Binder design against a GPW/gp25 family protein

A lone tyrosine stands among leucines and alanines on a helix of the GPW/gp25 family protein from Zymomonas mobilis. It is the only aromatic residue in the site considered here. All structures and outcomes below came from computer prediction, and none was measured in an experiment.

Target sequence: MTSFDRYTGQSISNDASICQSIGDIITTPVGSRVCRRDYGSLVPELLDQPLSARTQLLLYASTANAVSEWEPRVTLKTVNLTVDTTGKSVLAMQYSYKNQPKTGSLSLSLGNI

Starting binder, an 87-residue minibinder: SSDDEEEEEAKKAIIEIGNELKDYSSAEDAVRKILKAVKKGNPQGAIEAAMELIDDLKDEMPDEEVKKIRKKLFDELIKWIIKEPDN

Predicted complex (target, then binder):
Amino acid sequence: MTSFDRYTGQSISNDASICQSIGDIITTPVGSRVCRRDYGSLVPELLDQPLSARTQLLLYASTANAVSEWEPRVTLKTVNLTVDTTGKSVLAMQYSYKNQPKTGSLSLSLGNI
Amino acid sequence: SSDDEEEEEAKKAIIEIGNELKDYSSAEDAVRKILKAVKKGNPQGAIEAAMELIDDLKDEMPDEEVKKIRKKLFDELIKWIIKEPDN
């Protein structure tokens, strides 16, 4: 099954399309799109906060809420905020595919956190 | 604790959602799990049960109705988590 890259228009696999969609959802601040102001997540706003248990719970809830609304092909299972070997914050996600016994994972390096 | 009022508001909202979903018996267990987690002060468990509920509903009702329920549920859980002590 083939999808299209939203930025280049080139064909990509369905799995890659899902990863791209999740990344776009999480990194797009709610209210930042002109034609779709409810699209996105609260995650960008939360990344200025200290890495506390409360912030991690809020990241979990906010990510689950946004992915559930905007990416119906998967169900989010876990979200963790970690720091990679270069010192960047990484949002690590695991999800299951709807209607298939298949799972996926995605790690987003969130840059200037 | 300073979060008792927010816990009661969260429980009230979850009960209202459960009443809206009474015709969807598959949702009943998830709603009960959410309430139990809130009563125990277990935010992680409440989020997990909420995700289970929303996943169950996606197959049973139109996307627009699922969106309304998800927004109501997660808005209340997030309010409760913000007020929960870090202890």

The binder's third helix lay against that tyrosine, Y60, while its fourth ran past the target's L58, A61, N65 and E69, and its tail reached the target's R54. Each design was made from, and compared with, the best so far, called the baseline.

The first design, F74I, replaced a phenylalanine on the binder's fourth helix that rested on the target's A64 and N65. It was predicted to destabilize the complex, and no reliable binding arrangement emerged. A shorter, branched side chain probably could not cover this patch as the flat ring had.

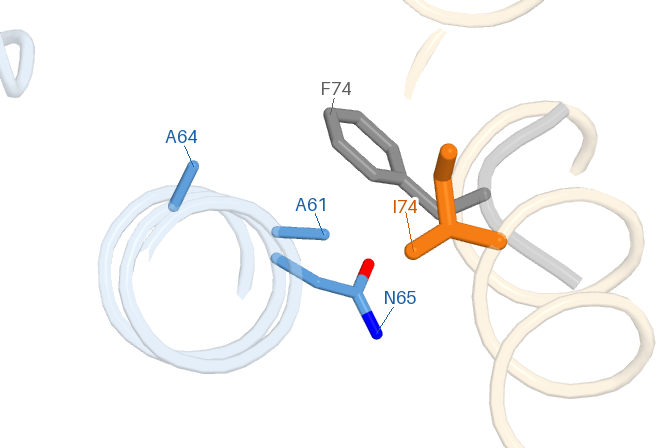
F74I beside target A61, A64 and N65, with the old side chain gray, the new one orange and target residues blue. In every panel, a dashed line is a polar contact in that particular model; the text follows the consensus of the predictions, so the two can differ.

F74Y added a hydroxyl to the same ring over the target's A64 and N65. This too was predicted to destabilize the complex and left the binder's placement uncertain. Aromatic character alone was apparently insufficient, perhaps because the hydroxyl lacked room or a polar partner.

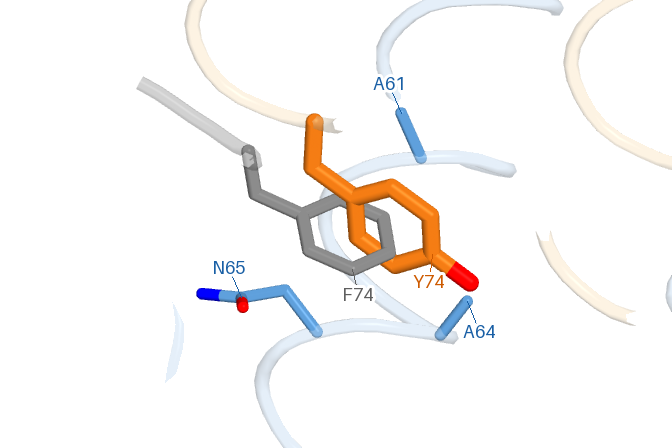
F74Y beside target A61, A64 and N65.

I82R changed a fourth-helix isoleucine that touched the target's L58. The substitution was predicted to stabilize the complex and entered the baseline. The arginine kept the L58 contact and formed a salt bridge with the target's E45, although binder D86 stopped packing against target R54. Arginine's long stem likely stood in for isoleucine while its tip reached a complementary charge.

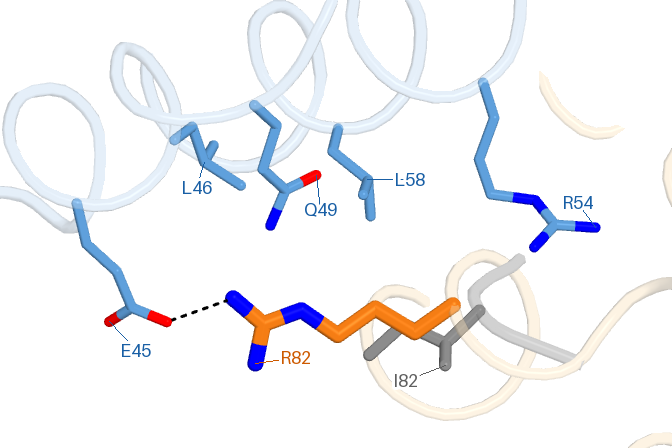
I82R with target E45, L46, Q49, R54 and L58.

I47L and I54L were combined on the binder's third helix, where I47 sat against the target's Y60 and A61 and I54 grazed its S68. The pair was predicted to destabilize the complex. L47 additionally reached target L57, but L54 had no persistent contact, binder E48 left Y60, and binder K58 came near the like-charged target K77. Altered branching may have shifted the helix, though neither substitution could be singled out.

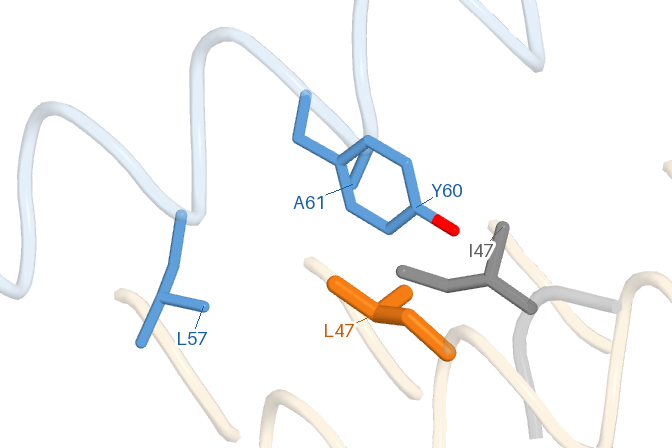
I47L with target L57, Y60 and A61.

K58R exchanged a third-helix lysine that only brushed the target's S68. Predicted stability was essentially unchanged, so the baseline kept lysine. The arginine lay against target P72 and hydrogen-bonded to its backbone, and binder D55 gained a hydrogen bond to target T75. Repulsion from the target's nearby K98 may have offset those gains.

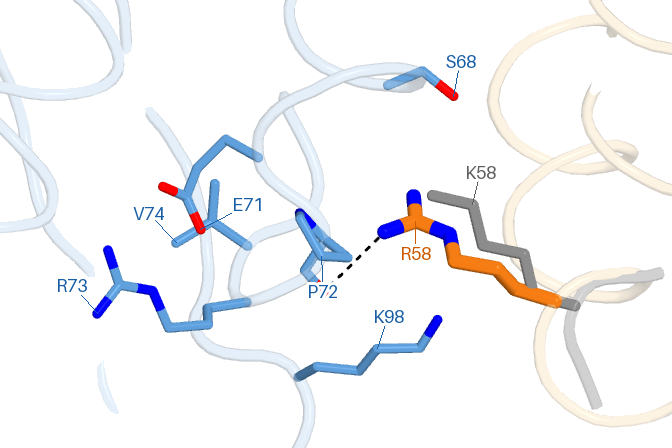
K58R with target S68, P72 and K98 among the surrounding residues.

K58I put a hydrocarbon side chain in place of that lysine at the edge of the target's S68. The change was predicted to destabilize the complex. The isoleucine scarcely reached target K98, and binder F74 lost target A64, although binder P85 gained a backbone hydrogen bond with target R54. This polar edge probably offered isoleucine little to pack against.

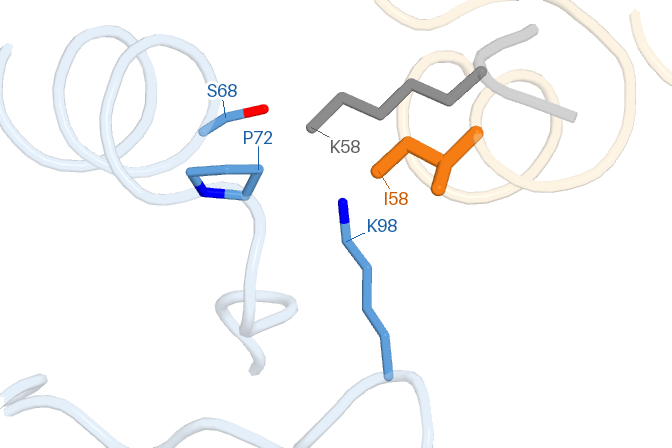
K58I with target S68, P72 and K98.

I54V and K67F altered two binder residues in light contact with the target, I54 at S68 and the fourth helix's K67 at E69. Together they were predicted to destabilize the complex severely, and the binder had no dependable placement. Valine may have left a gap within the binder, or phenylalanine may have suited the acidic neighborhood poorly.

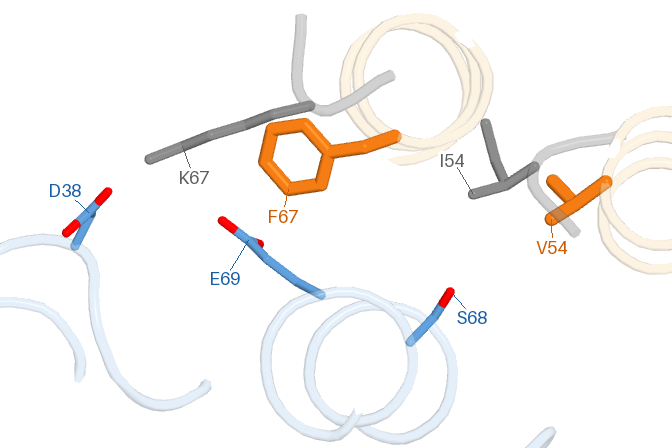
K67F and I54V with target D38, S68 and E69.

I81K and D86I replaced a fourth-helix isoleucine lying on the target's L58 and a tail aspartate paired with its R54. A large destabilization was predicted, with no trustworthy model of the complex. The design put a charge against a nonpolar patch and removed a salt-bridge partner, and either could have been costly.

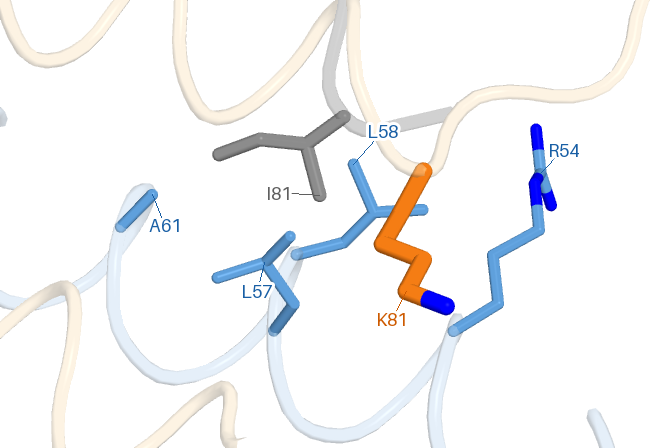
I81K with target R54, L57, L58 and A61.

I78F enlarged a fourth-helix residue nestled against the target's L42 and A61. It was predicted to destabilize the complex. The ring kept both contacts and added target S62, but binder R82 lost its salt bridge to target E45. The extra bulk may have nudged the end of the helix out of position.

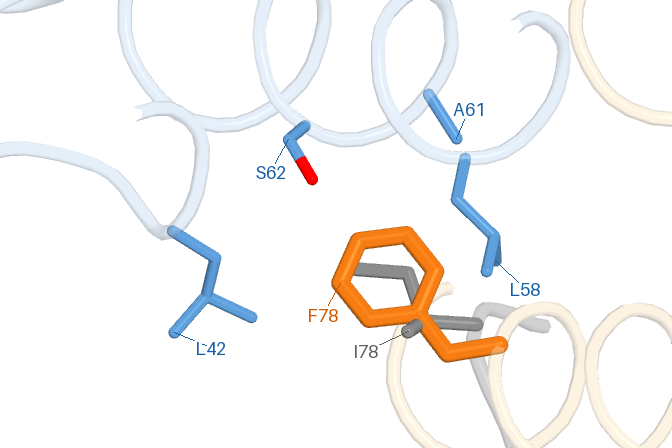
I78F with target L42, L58, A61 and S62.

A10L lay in the binder's first helix, where the alanine had no lasting contact with the target. The leucine was predicted to stabilize the complex and was carried forward. It made no lasting target contact either, so the interface did not explain the gain. Better packing within the binder was one possibility.

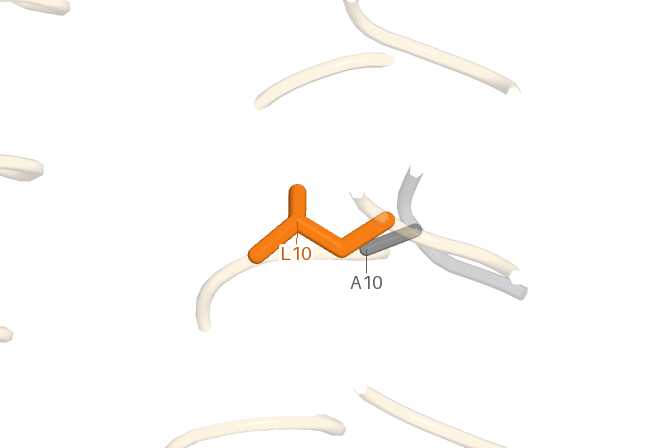
A10L, with no target residue close enough to be drawn.

I47L was next paired with K58Q. In this baseline, binder I47 touched the target's Y60 and A61, and binder K58 hydrogen-bonded to its S68. The combination was predicted to destabilize the complex. L47 kept its partners, but Q58 only skimmed target T75, binder Q44 and E48 left Y60, and binder M51 left target L76. Both I47L designs had loosened contacts around Y60, which hinted at a preference for isoleucine without isolating it.

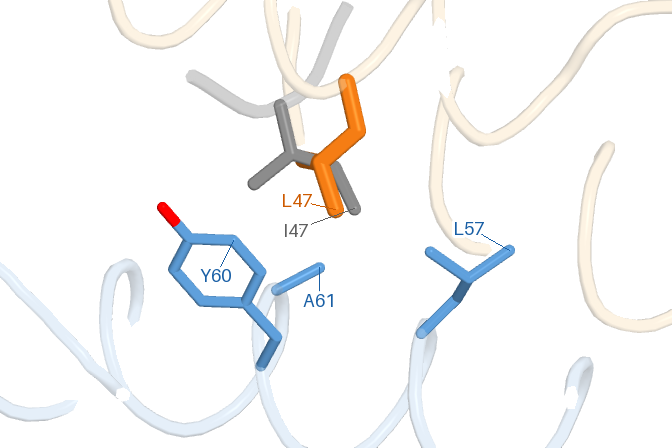
I47L with target L57, Y60 and A61.

R70E reversed the charge of a fourth-helix arginine that hydrogen-bonded to the target's N65, through both side chain and backbone, lay along S68 and E69, and formed a salt bridge with E69. It was predicted to destabilize the complex greatly. The glutamate retained only S68, and binder K67 also came away from E69. Lost hydrogen bonds and repulsion between the glutamates were the likely causes.

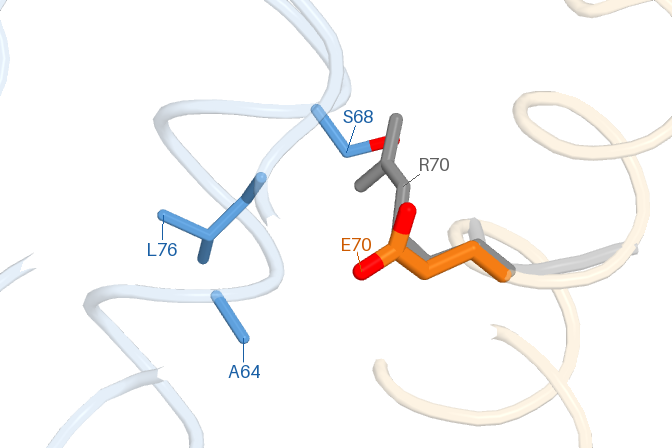
R70E with target A64, S68 and L76, the old binder laid onto the new pose.

R70Y set an uncharged ring in place of the same arginine, the partner of the target's N65, S68 and E69. Destabilization was again predicted, though less than with glutamate. The tyrosine touched only S68, while binder K71 took up a salt bridge with E69 and binder M51 reached target K77. These replacements apparently could not make up for arginine's combination of charge and hydrogen bonding.

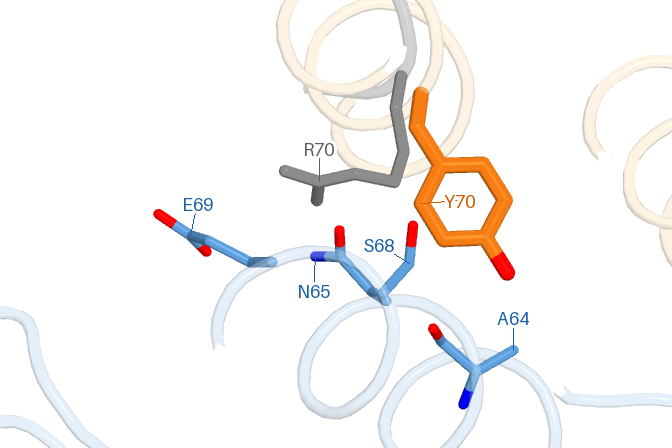
R70Y with target A64, N65, S68 and E69.

E48Q and R70Q neutralized a third-helix glutamate resting on the target's Y60 and the arginine spanning its N65, S68 and E69. This design was predicted to destabilize the complex. Q70 preserved the hydrogen bonds to N65 but lost S68 and E69, and Q48 hardly met Y60. The result suggested that the salt bridge mattered too, although E48Q may have shared the cost.

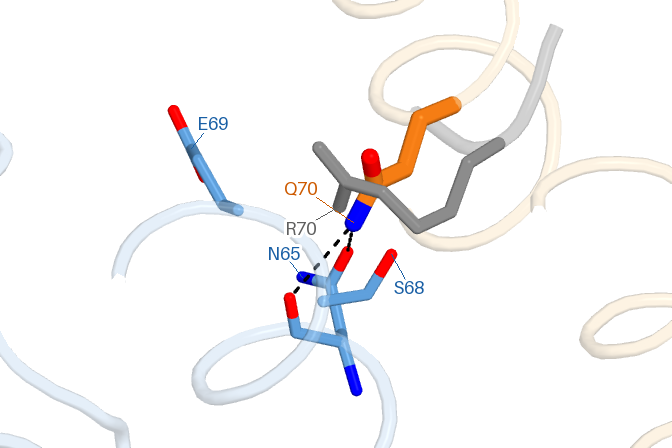
R70Q with target N65, S68 and E69.

M51Q and K58R came together on the binder's third helix, where M51 packed against the target's Y60, A64 and L76 and K58 hydrogen-bonded to its S68. The pair was predicted to stabilize the complex, and both joined the baseline. Q51 traded Y60 for T75 and hydrogen-bonded to the backbone of L76. R58 bonded to the S68 backbone, paired with E69 and touched P72, though it remained near the target's K98. Binder D55 now packed against K98, while binder F74 lost target A61 and binder R82 lost its bonds to target E45 and R54. Since K58R had been neutral on an earlier baseline, glutamine satisfying the target's strand backbone was a plausible explanation, but M51Q was never tried alone.

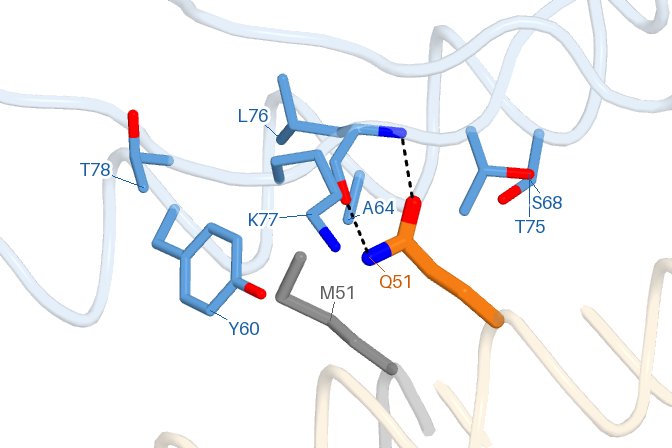
M51Q with target Y60, A64, T75 and L76 among the surrounding residues.

I47R introduced a charge where the binder's isoleucine met the target's Y60 and A61. It was predicted to destabilize the complex sharply, leaving no credible binding arrangement. This nonpolar spot probably had neither room for arginine nor a partner for its charge.

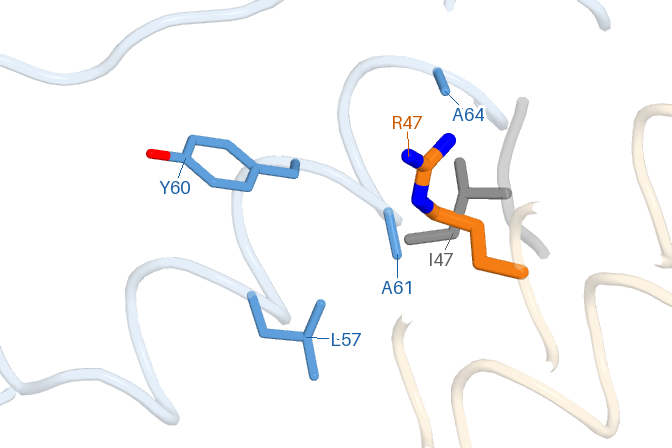
I47R with target L57, Y60, A61 and A64.

R70S and I81D replaced the binder arginine engaging the target's N65, S68 and E69 and the isoleucine covering its L57 and L58. The predicted destabilization was large, and the binder could not be placed with confidence. Serine was probably too short to replace arginine's bonds, and aspartate a poor match for leucines, but their effects could not be separated.

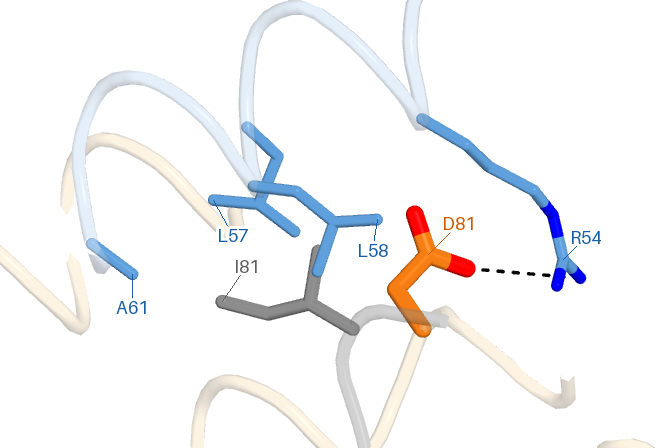
I81D with target R54, L57, L58 and A61.

R58E and K67Q removed positive charges from the binder. R58 had engaged the target's S68, E69 and P72, and K67 had formed salt bridges with its D38 and E69. The design was predicted to destabilize the complex strongly. E58 hydrogen-bonded to target T75 and Q67 to target S68, but the salt bridges were gone. Binder Q44 and E48 left target Y60, and binder I47 slid from target A61 toward L57. Losing attraction to the acidic patch likely let the binder shift.

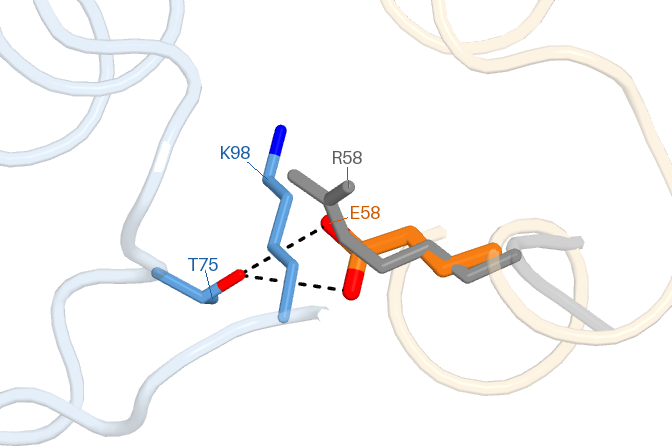
R58E with target T75 and K98, the old binder laid onto the new pose.

A30I and E84L changed an alanine in the binder's second helix, with no regular target contact, and a tail glutamate whose backbone hydrogen-bonded to the target's R54. They were predicted to stabilize the complex and were retained. I30 stayed off the interface and L84 kept the backbone bond. Binder R82 regained a backbone bond with R54 and binder D86 gained a hydrogen bond to target S52, while binder K67 lost its salt bridge to target E69. Firmer internal packing or a better-seated tail could have accounted for the gain.

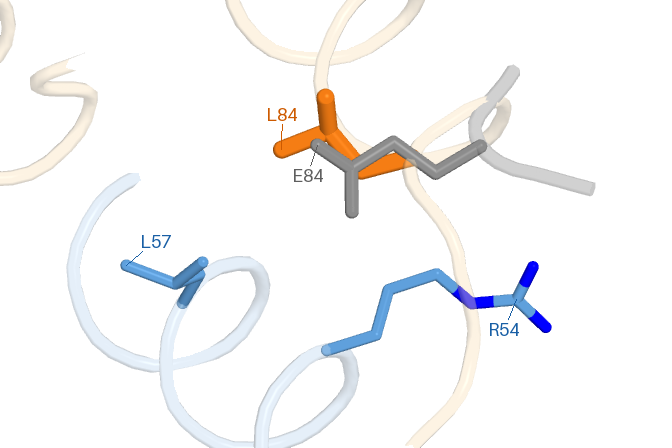
E84L with target R54 and L57.

That design was the best overall. It carried A10L, A30I, M51Q, K58R, I82R and E84L, and its confidently modelled complex was predicted to be far more stable than the starting one.

Final sequence: SSDDEEEEELKKAIIEIGNELKDYSSAEDIVRKILKAVKKGNPQGAIEAAQELIDDLRDEMPDEEVKKIRKKLFDELIKWIRKLPDN

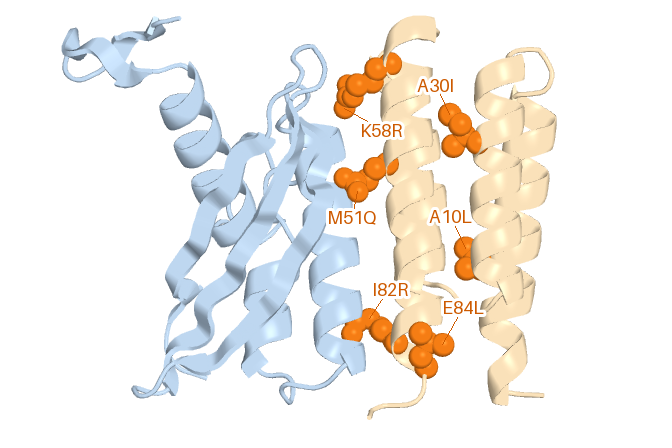
The whole final complex, with the target pale blue, the binder pale orange and side chains that differ from the start as orange spheres.

Against this target, the predictions favored a closely fitted nonpolar center: binder I47 on the target's Y60 and A61, F74 on A64 and N65, I81 on L57 and L58, and isoleucine over phenylalanine at binder position 78. Around it they favored long polar side chains, most clearly binder R70 for the target's N65 and E69, supported by R58 and K67 near E69 and D38. The best design also placed binder Q51 at the target's L76 backbone, D55 by T75 and K98, and R82 and the tail, including D86, around R54. Larger hydrophobic residues at binder positions 10 and 30 accompanied gains from outside the interface. The predictions argued against putting charge or extra bulk in the center, reshaping F74, or removing the positive charges that face the target's E69.